Side-chain changes in a nanobody against a rhodanese-like domain-containing protein

The target is a rhodanese-like domain-containing protein, and the sequence here may be just one domain of it. The binder is a 124-residue nanobody.

Target sequence: MTDAVNHDAELDASGLNCPLPLLKAKMELNRLASGAVLKVIATDAGSQRDFRTFARLAGHVLLHEEADNGVYRYWLRKA

Starting nanobody: EVQLVESGGGLVKPGGSLRLSCAASGFTVDDRIMAWFRQAPGKEREFVSAIIIFPYTQYADSVKGRFTISRDNAKNSLYLQMNSLRAEDTAVYYCAAREFTDSAEIRAEDMDYWGQGTLVTVSS

In silico complex, binder last:
């Protein structure tokens, strides 16, 4: 398995329901420098809309997302 | 220096509306969990509403459908729109803030900063 995008940090939010994946992602992004990329792994289908909305409103860039049998992956570049 | 300054309180008749404002300084409102609490005379401070992480908000059962929490990042302010006010809503209302955490639970004891409060009186 090879990640499609290089990342500087990874958050495994598997098994967590919204809003917990967003909360944890926000905490991680707060610790990163502008331009850094966070990879997030989630298993809540609602996370797809959440991370798209979060990135747009916070000004982060959702570089890539994947969905594979209930596992969702997001690569967010911090603004 | 972190400060939270509430305004907008006053006397209103039952069924009326008020909009509370909380001006924040020393941090940006979108980088904290922001909440409203209230304290009626002789009672403990109780949770009213919070923005956990946009768009996720929480409301106490007693205010659901009547109160709406919002924020304006450009003005660095938090708001509470209070409609259909009742006598039991009479209290000092406090704006509060805390660092993000990996829990969605909002408790007064976990808040890092508090405003001085604004009085809302609902009376005939």
């Amino acid at each position: 398995m090879t990640d499609a995008v290089n990342h500087d940090a990874e958050l495994d939010a598997s098994g967590l329901n919204c809003p917990l994946p967003l909360l944890k992602a926000k905490m991680e992004l707060n610790r990163l420098a502008s331009g850094a990329v966070l990879k997030v792994i989630a298993t809540d289908a609602g996370s797809q809309r959440d991370f798209r909305t979060f990135a747009r409103l916070a000004g982060h860039v959702l570089l890539h997302e994947e969905a594979d049998n209930g596992v969702y992956r997001y690569w967010l570049r911090k603004a | 220096e972190v400060q939270l300054v509430e305004s907008g309180g006053g006397l209103v008749k039952p069924g009326g509306s008020l909009r509370l404002s909380c001006a924040a300084s020393g941090f940006t409102v979108d980088d904290r969990i922001m909440a409203w609490f209230r304290q009626a005379p002789g009672k403990e401070r109780e949770f009213v509403s919070a923005i956990i992480i946009f768009p996720y908000t929480q409301y106490a059962d007693s205010v659901k459908g009547r109160f709406t929490i919002s924020r304006d990042n450009a003005k660095n302010s938090l708001y509470l729109q209070m409609n259909s006010l009742r006598a039991e809503d009479t209290a000092v209302y406090y704006c509060a803030a805390r660092e993000f955490t990996d829990s969605a639970e909002i408790r007064a004891e976990d808040m890092d900063y508090w405003g001085q409060g604004t009085l809302v009186t609902v009376s005939s």

The site is mostly helical. One stretch of the target supplies Leu20, Leu22, Leu23, Lys24, Lys26 and Met27, another supplies Arg49, Asp50, Thr53, Phe54 and Leu57, and a loop adds Cys18 and Pro19. The nanobody meets this surface with its three binding loops, CDR1 to CDR3. Numbering is sequential along each chain and follows no antibody scheme.

All structures and binding outcomes here are computed, and none has been checked by experiment. Each variant is made from and compared with the reference, the best design so far, which at first is the starting nanobody.

1. Q: The binder's Thr101, in CDR3, only grazes target Leu23 and Met27. What is the call on T101V: keep, cut or indifferent? A: Indifferent; predicted binding is flat, and the reference stays. Valine makes the same faint contacts, which suggests that the threonine hydroxyl contributes little.

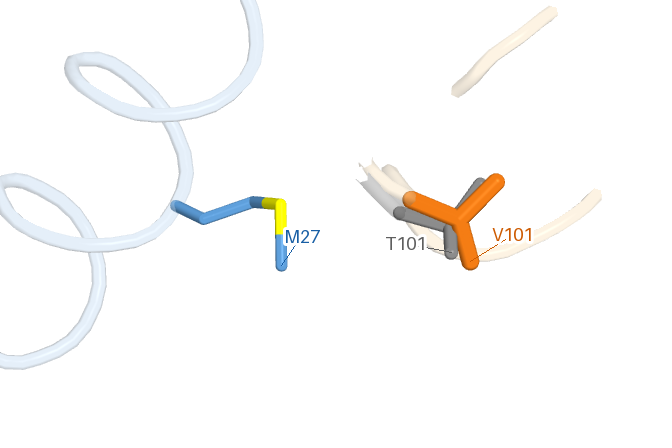
T101V beside target Met27, with the old side chain in gray, the new one in orange and the target in blue. Dashes in these pictures mark polar contacts in a single prediction; a bond that most other predictions lack is treated as absent in the text.

2. Q: The binder's Asp30, in CDR1, brushes target Lys26, while Thr101 skims target Leu23 and Met27. Following D30L/T101S, how does the binder compare with the reference? A: It is predicted to bind comparably, so neither mutation is kept. Leu30 rests against target Leu57, and Ser101 retains the light contacts of threonine. The added hydrophobic contact brings no net benefit in this pairing.

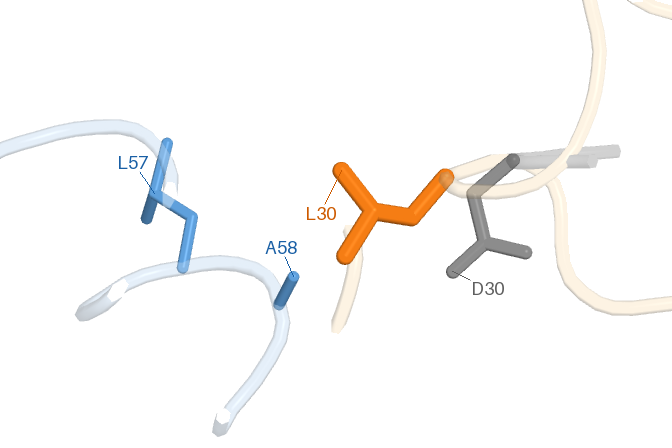
D30L with target Leu57 and Ala58.

3. Q: The binder's Tyr56, in CDR2, lies against target Cys18, Pro19, Leu22 and Asp50, and hydrogen-bonds to Asp50. Is Y56H expected to enhance or reduce affinity? A: It is expected to do neither, and tyrosine stays. Histidine gives up Cys18 and Leu22 but holds Pro19, Asp50 and the hydrogen bond, which may be enough for the smaller ring to stand in.

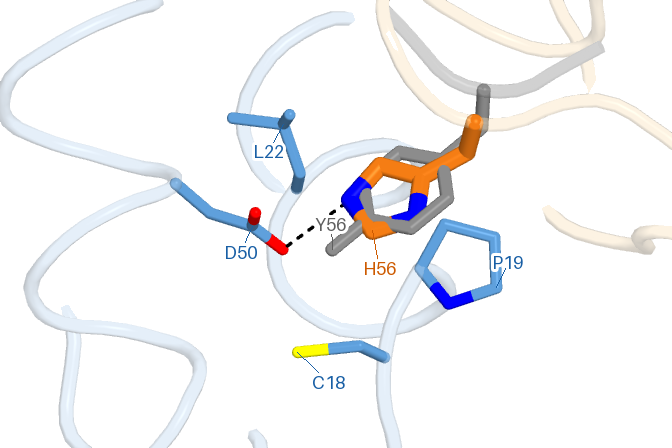
Y56H with target Cys18, Pro19, Leu22 and Asp50.

4. Q: The binder's Phe54, in CDR2, leans on target Leu57. Is F54L one to keep, one to cut or a toss-up? A: Keep; predicted binding improves, and this variant becomes the reference. Leucine still meets Leu57, and the binder's neighboring Ile53 now reaches the target's own Phe54. A smaller side chain may let the loop settle more snugly against the helix.

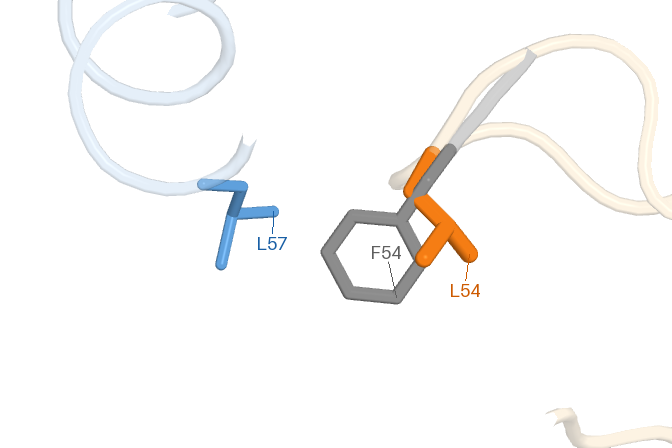
F54L beside target Leu57.

5. Q: The binder's Ile52, in CDR2, sits against target Leu23. Where does I52Y leave the binder relative to the reference? A: It is predicted to bind far worse, and the mutation is dropped. The variant cannot be placed reliably on the target, so its contacts are unknown. One plausible explanation is that tyrosine is too bulky for the space beside Leu23.

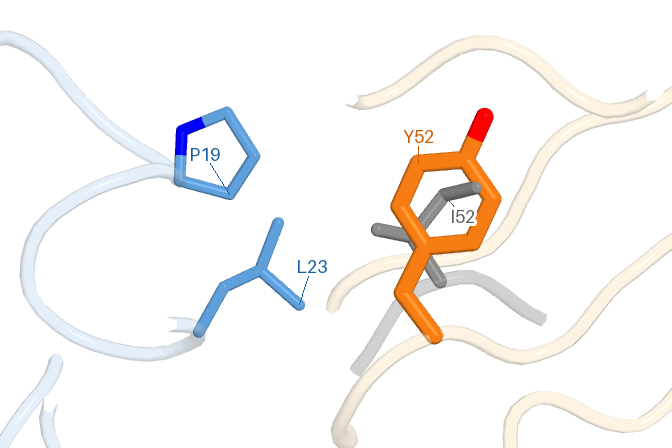
I52Y with target Pro19 and Leu23.

6. Q: The binder's Thr101 makes only glancing contact with target Leu23 and Met27. Should T101F raise or lower predicted affinity? A: It is expected to lower it, so threonine stays. Phenylalanine presses against target Leu23 and Lys26, and this extra contact does not explain the loss. Since valine and serine appear tolerated, the large ring may crowd its surroundings.

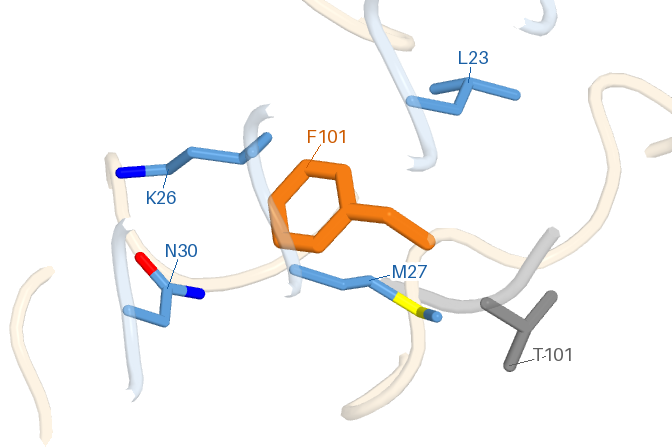
T101F with target Leu23, Lys26, Met27 and Asn30.

7. Q: The binder's Ile53, in CDR2, nestles among target Leu22, Leu23, Lys26 and Phe54. What is the verdict on I53M: keep, cut or indifferent? A: Cut; predicted binding worsens sharply. Methionine holds three of those partners but loses Leu23. Both side chains are hydrophobic, so shape probably matters, with branched isoleucine filling this spot better than a flexible, unbranched chain.

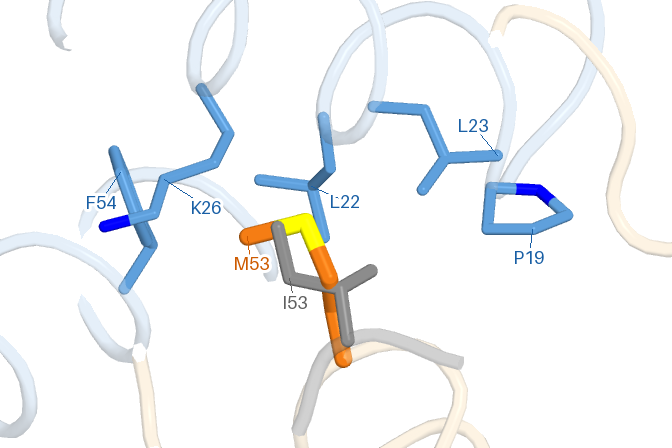
I53M with target Pro19, Leu22, Leu23, Lys26 and Phe54.

8. Q: The binder's Ile52 has target Leu23 as its packing partner. After I52V, how does the binder measure up to the reference? A: Modelled binding is comparable, and isoleucine stays. Valine still reaches Leu23 with one carbon fewer. Set beside the tyrosine variant, this suggests that a compact aliphatic side chain is sufficient here.

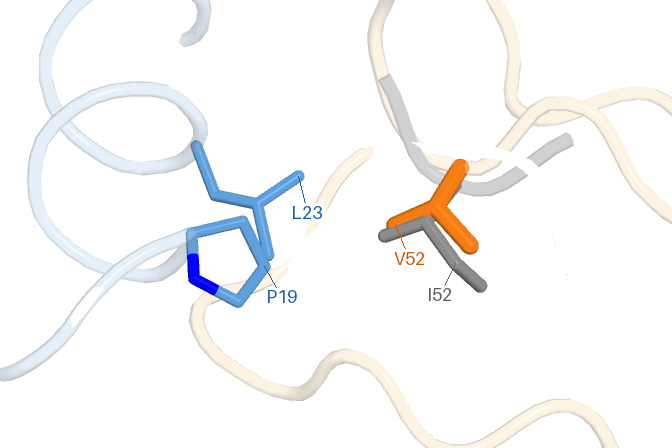
I52V with target Pro19 and Leu23.

9. Q: The binder's Asp102, in CDR3, lies along target Lys24 and forms a salt bridge with it. Is D102G expected to strengthen or weaken binding? A: It is expected to weaken it, and is not kept. Glycine only skims target Leu20, Lys24 and Met27. Losing the charge pair is the likely cost, perhaps along with a floppier loop.

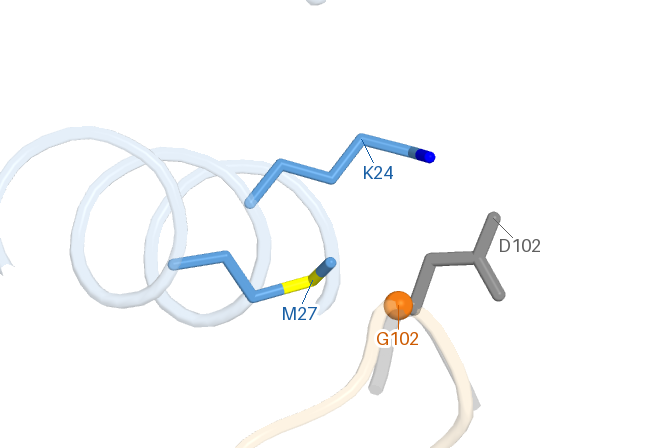
D102G with target Lys24 and Met27.

10. Q: In the binder's CDR3, Phe100 rests on target Leu23 and Lys26, and Ala104 grazes target Pro19 and Leu23. Keep, cut or indifferent on F100M/A104I? A: Indifferent; computed binding is level, and the reference stands. Met100 has the same partners as the ring, and Ile104 adds only a light touch on target Leu20. Elsewhere, binder Asp30 gains a salt bridge to target Lys26, while binder Ile52 loses its packing on Leu23. These shifts may cancel, though the two mutations cannot be judged separately.

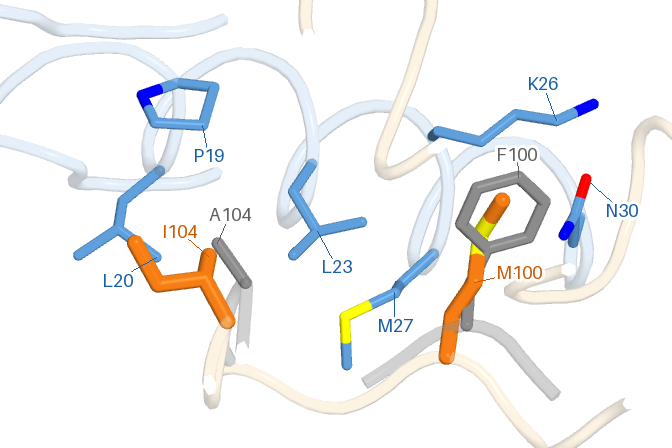
F100M/A104I with target Pro19, Leu20, Leu23, Lys26, Met27 and Asn30.

11. Q: The binder's Tyr56 spans target Cys18, Pro19 and Leu22 and hydrogen-bonds to target Asp50. How does Y56I compare with the reference? A: It is predicted to bind about as well, and is not carried forward. Isoleucine retains only Cys18 and Pro19, while binder Ala104 closes in on Pro19. That packing may make up for the missing hydrogen bond.

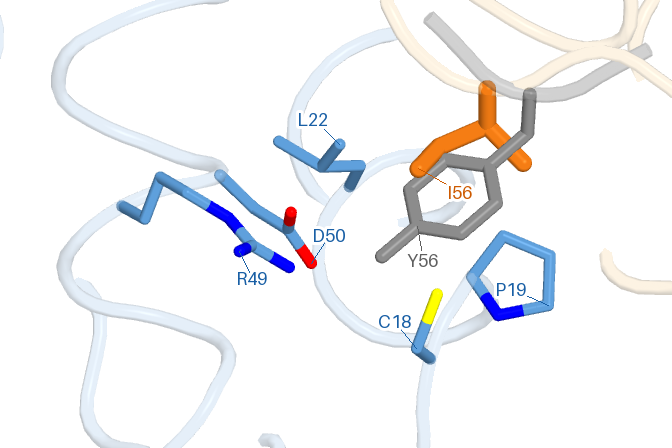
Y56I with target Cys18, Pro19, Leu22, Arg49 and Asp50.

12. Q: With Leu54 in the binder, Tyr56 still contacts target Cys18, Pro19, Leu22 and Asp50. Is Y56H expected to enhance or reduce affinity on this background? A: It is expected to enhance it, giving a new reference. Histidine again meets Pro19 and Asp50 and hydrogen-bonds to the latter. These are the contacts seen in variant 3, so they do not explain the gain. The backgrounds differ only by F54L, which suggests that the two positions influence each other.

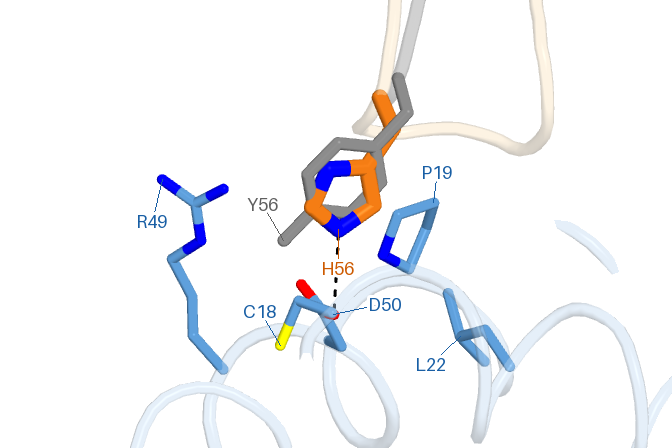
Y56H with target Cys18, Pro19, Leu22, Arg49 and Asp50.

13. Q: The binder's Pro55, in CDR2, sits on target Thr53, and its Ser103, in CDR3, brushes target Leu23. Is P55D/S103N a keep, a cut or neither? A: Keep; predicted binding improves, and both mutations join the reference. Asp55 forms a salt bridge with target Arg49, although it also lies near the like-charged Asp50. Asn103 lightly touches target Leu20 and Leu23. Binder Ile53 gains target Pro19, and binder Leu54 gains target Leu22 and Asp50. Meanwhile, target Lys26 loses its backbone hydrogen bond with binder Asp30, its salt bridge with binder Asp31 and its packing with Ile53. The new charge pair may draw CDR2 toward Arg49, but neither mutation is tested alone, so the credit belongs to the pair.

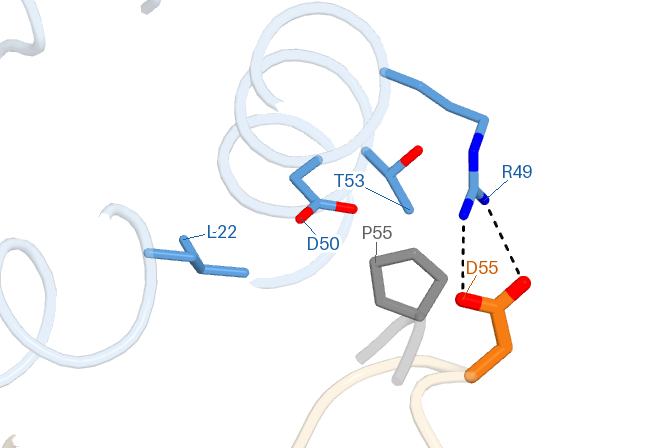
P55D with target Leu22, Arg49, Asp50 and Thr53.

14. Q: The binder's Leu54 now fits among target Leu22, Asp50, Thr53 and Phe54. Following L54Y, how does the binder fare against the reference? A: It is predicted to bind far worse, so leucine stays. Tyrosine holds target Leu22 and Phe54 and reaches Leu57, but loses Asp50 and Thr53. Leucine also outranks phenylalanine here, so an aromatic ring is probably a poorer fit for this space.

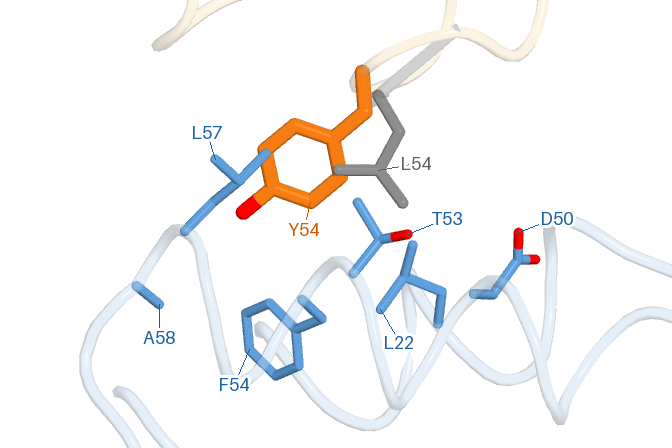
L54Y with target Leu22, Asp50, Thr53, Phe54, Leu57 and Ala58.

15. Q: In the current reference, the binder's Phe100 lies against target Lys26. Is F100Y expected to raise or lower affinity? A: It is expected to lower it greatly, and is discarded. Tyrosine contacts both Leu23 and Lys26 on the target, so the contacts alone do not account for the drop. Its hydroxyl may be poorly accommodated in a spot that accepts nonpolar phenylalanine and, in variant 10, methionine.

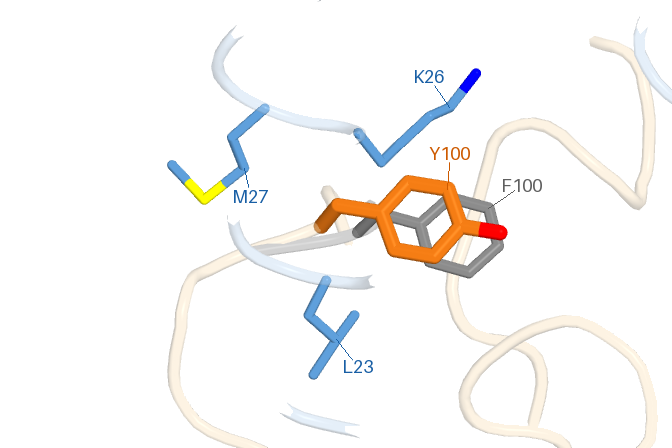
F100Y with target Leu23, Lys26 and Met27.

16. Q: The binder's Asp102 engages target Lys24 through packing, a salt bridge and a backbone hydrogen bond. What is the call on D102T: keep, cut or indifferent? A: Cut; predicted binding falls steeply. Threonine still rests on Lys24 but makes neither polar interaction. Together with the glycine variant, this points to the negative charge as the likely requirement.

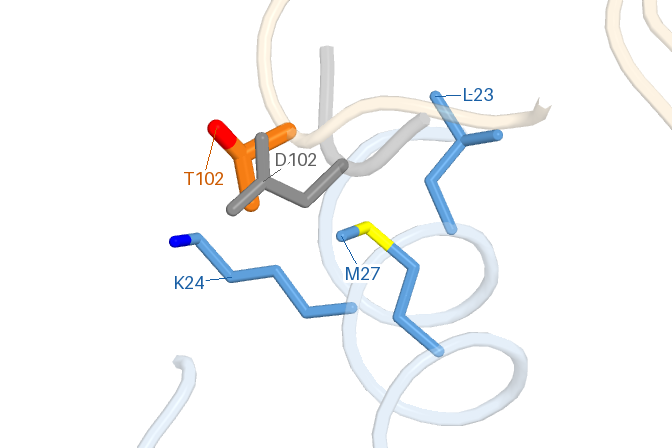
D102T with target Leu23, Lys24 and Met27.

The best design overall is variant 13, which carries F54L/P55D/Y56H/S103N. It ranks far above the starting nanobody in predicted binding, and its interface is modelled with confidence.

Final nanobody: EVQLVESGGGLVKPGGSLRLSCAASGFTVDDRIMAWFRQAPGKEREFVSAIIILDHTQYADSVKGRFTISRDNAKNSLYLQMNSLRAEDTAVYYCAAREFTDNAEIRAEDMDYWGQGTLVTVSS

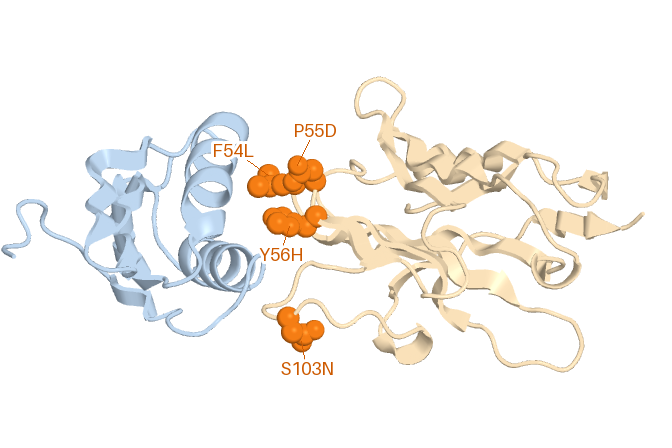
The whole final complex, with the target in pale blue, the binder in pale orange and the side chains that differ from the start as orange spheres.

The predictions favor a binder whose CDR2 lays compact aliphatic side chains on the target's Pro19, Leu22, Leu23 and Phe54. That means isoleucine or valine at binder position 52, isoleucine at 53 and leucine at 54. With Leu54 present, they prefer histidine at 56, hydrogen-bonded to target Asp50. They also favor aspartate at 55, opposite target Arg49, though it is tested only alongside Asn103.

In CDR3, the predictions favor a nonpolar residue such as phenylalanine at 100 against target Lys26, a small residue at 101, and aspartate at 102 paired with target Lys24. They argue against tyrosine at binder positions 52, 54 and 100, methionine at 53, phenylalanine at 101, and removing the charge at 102.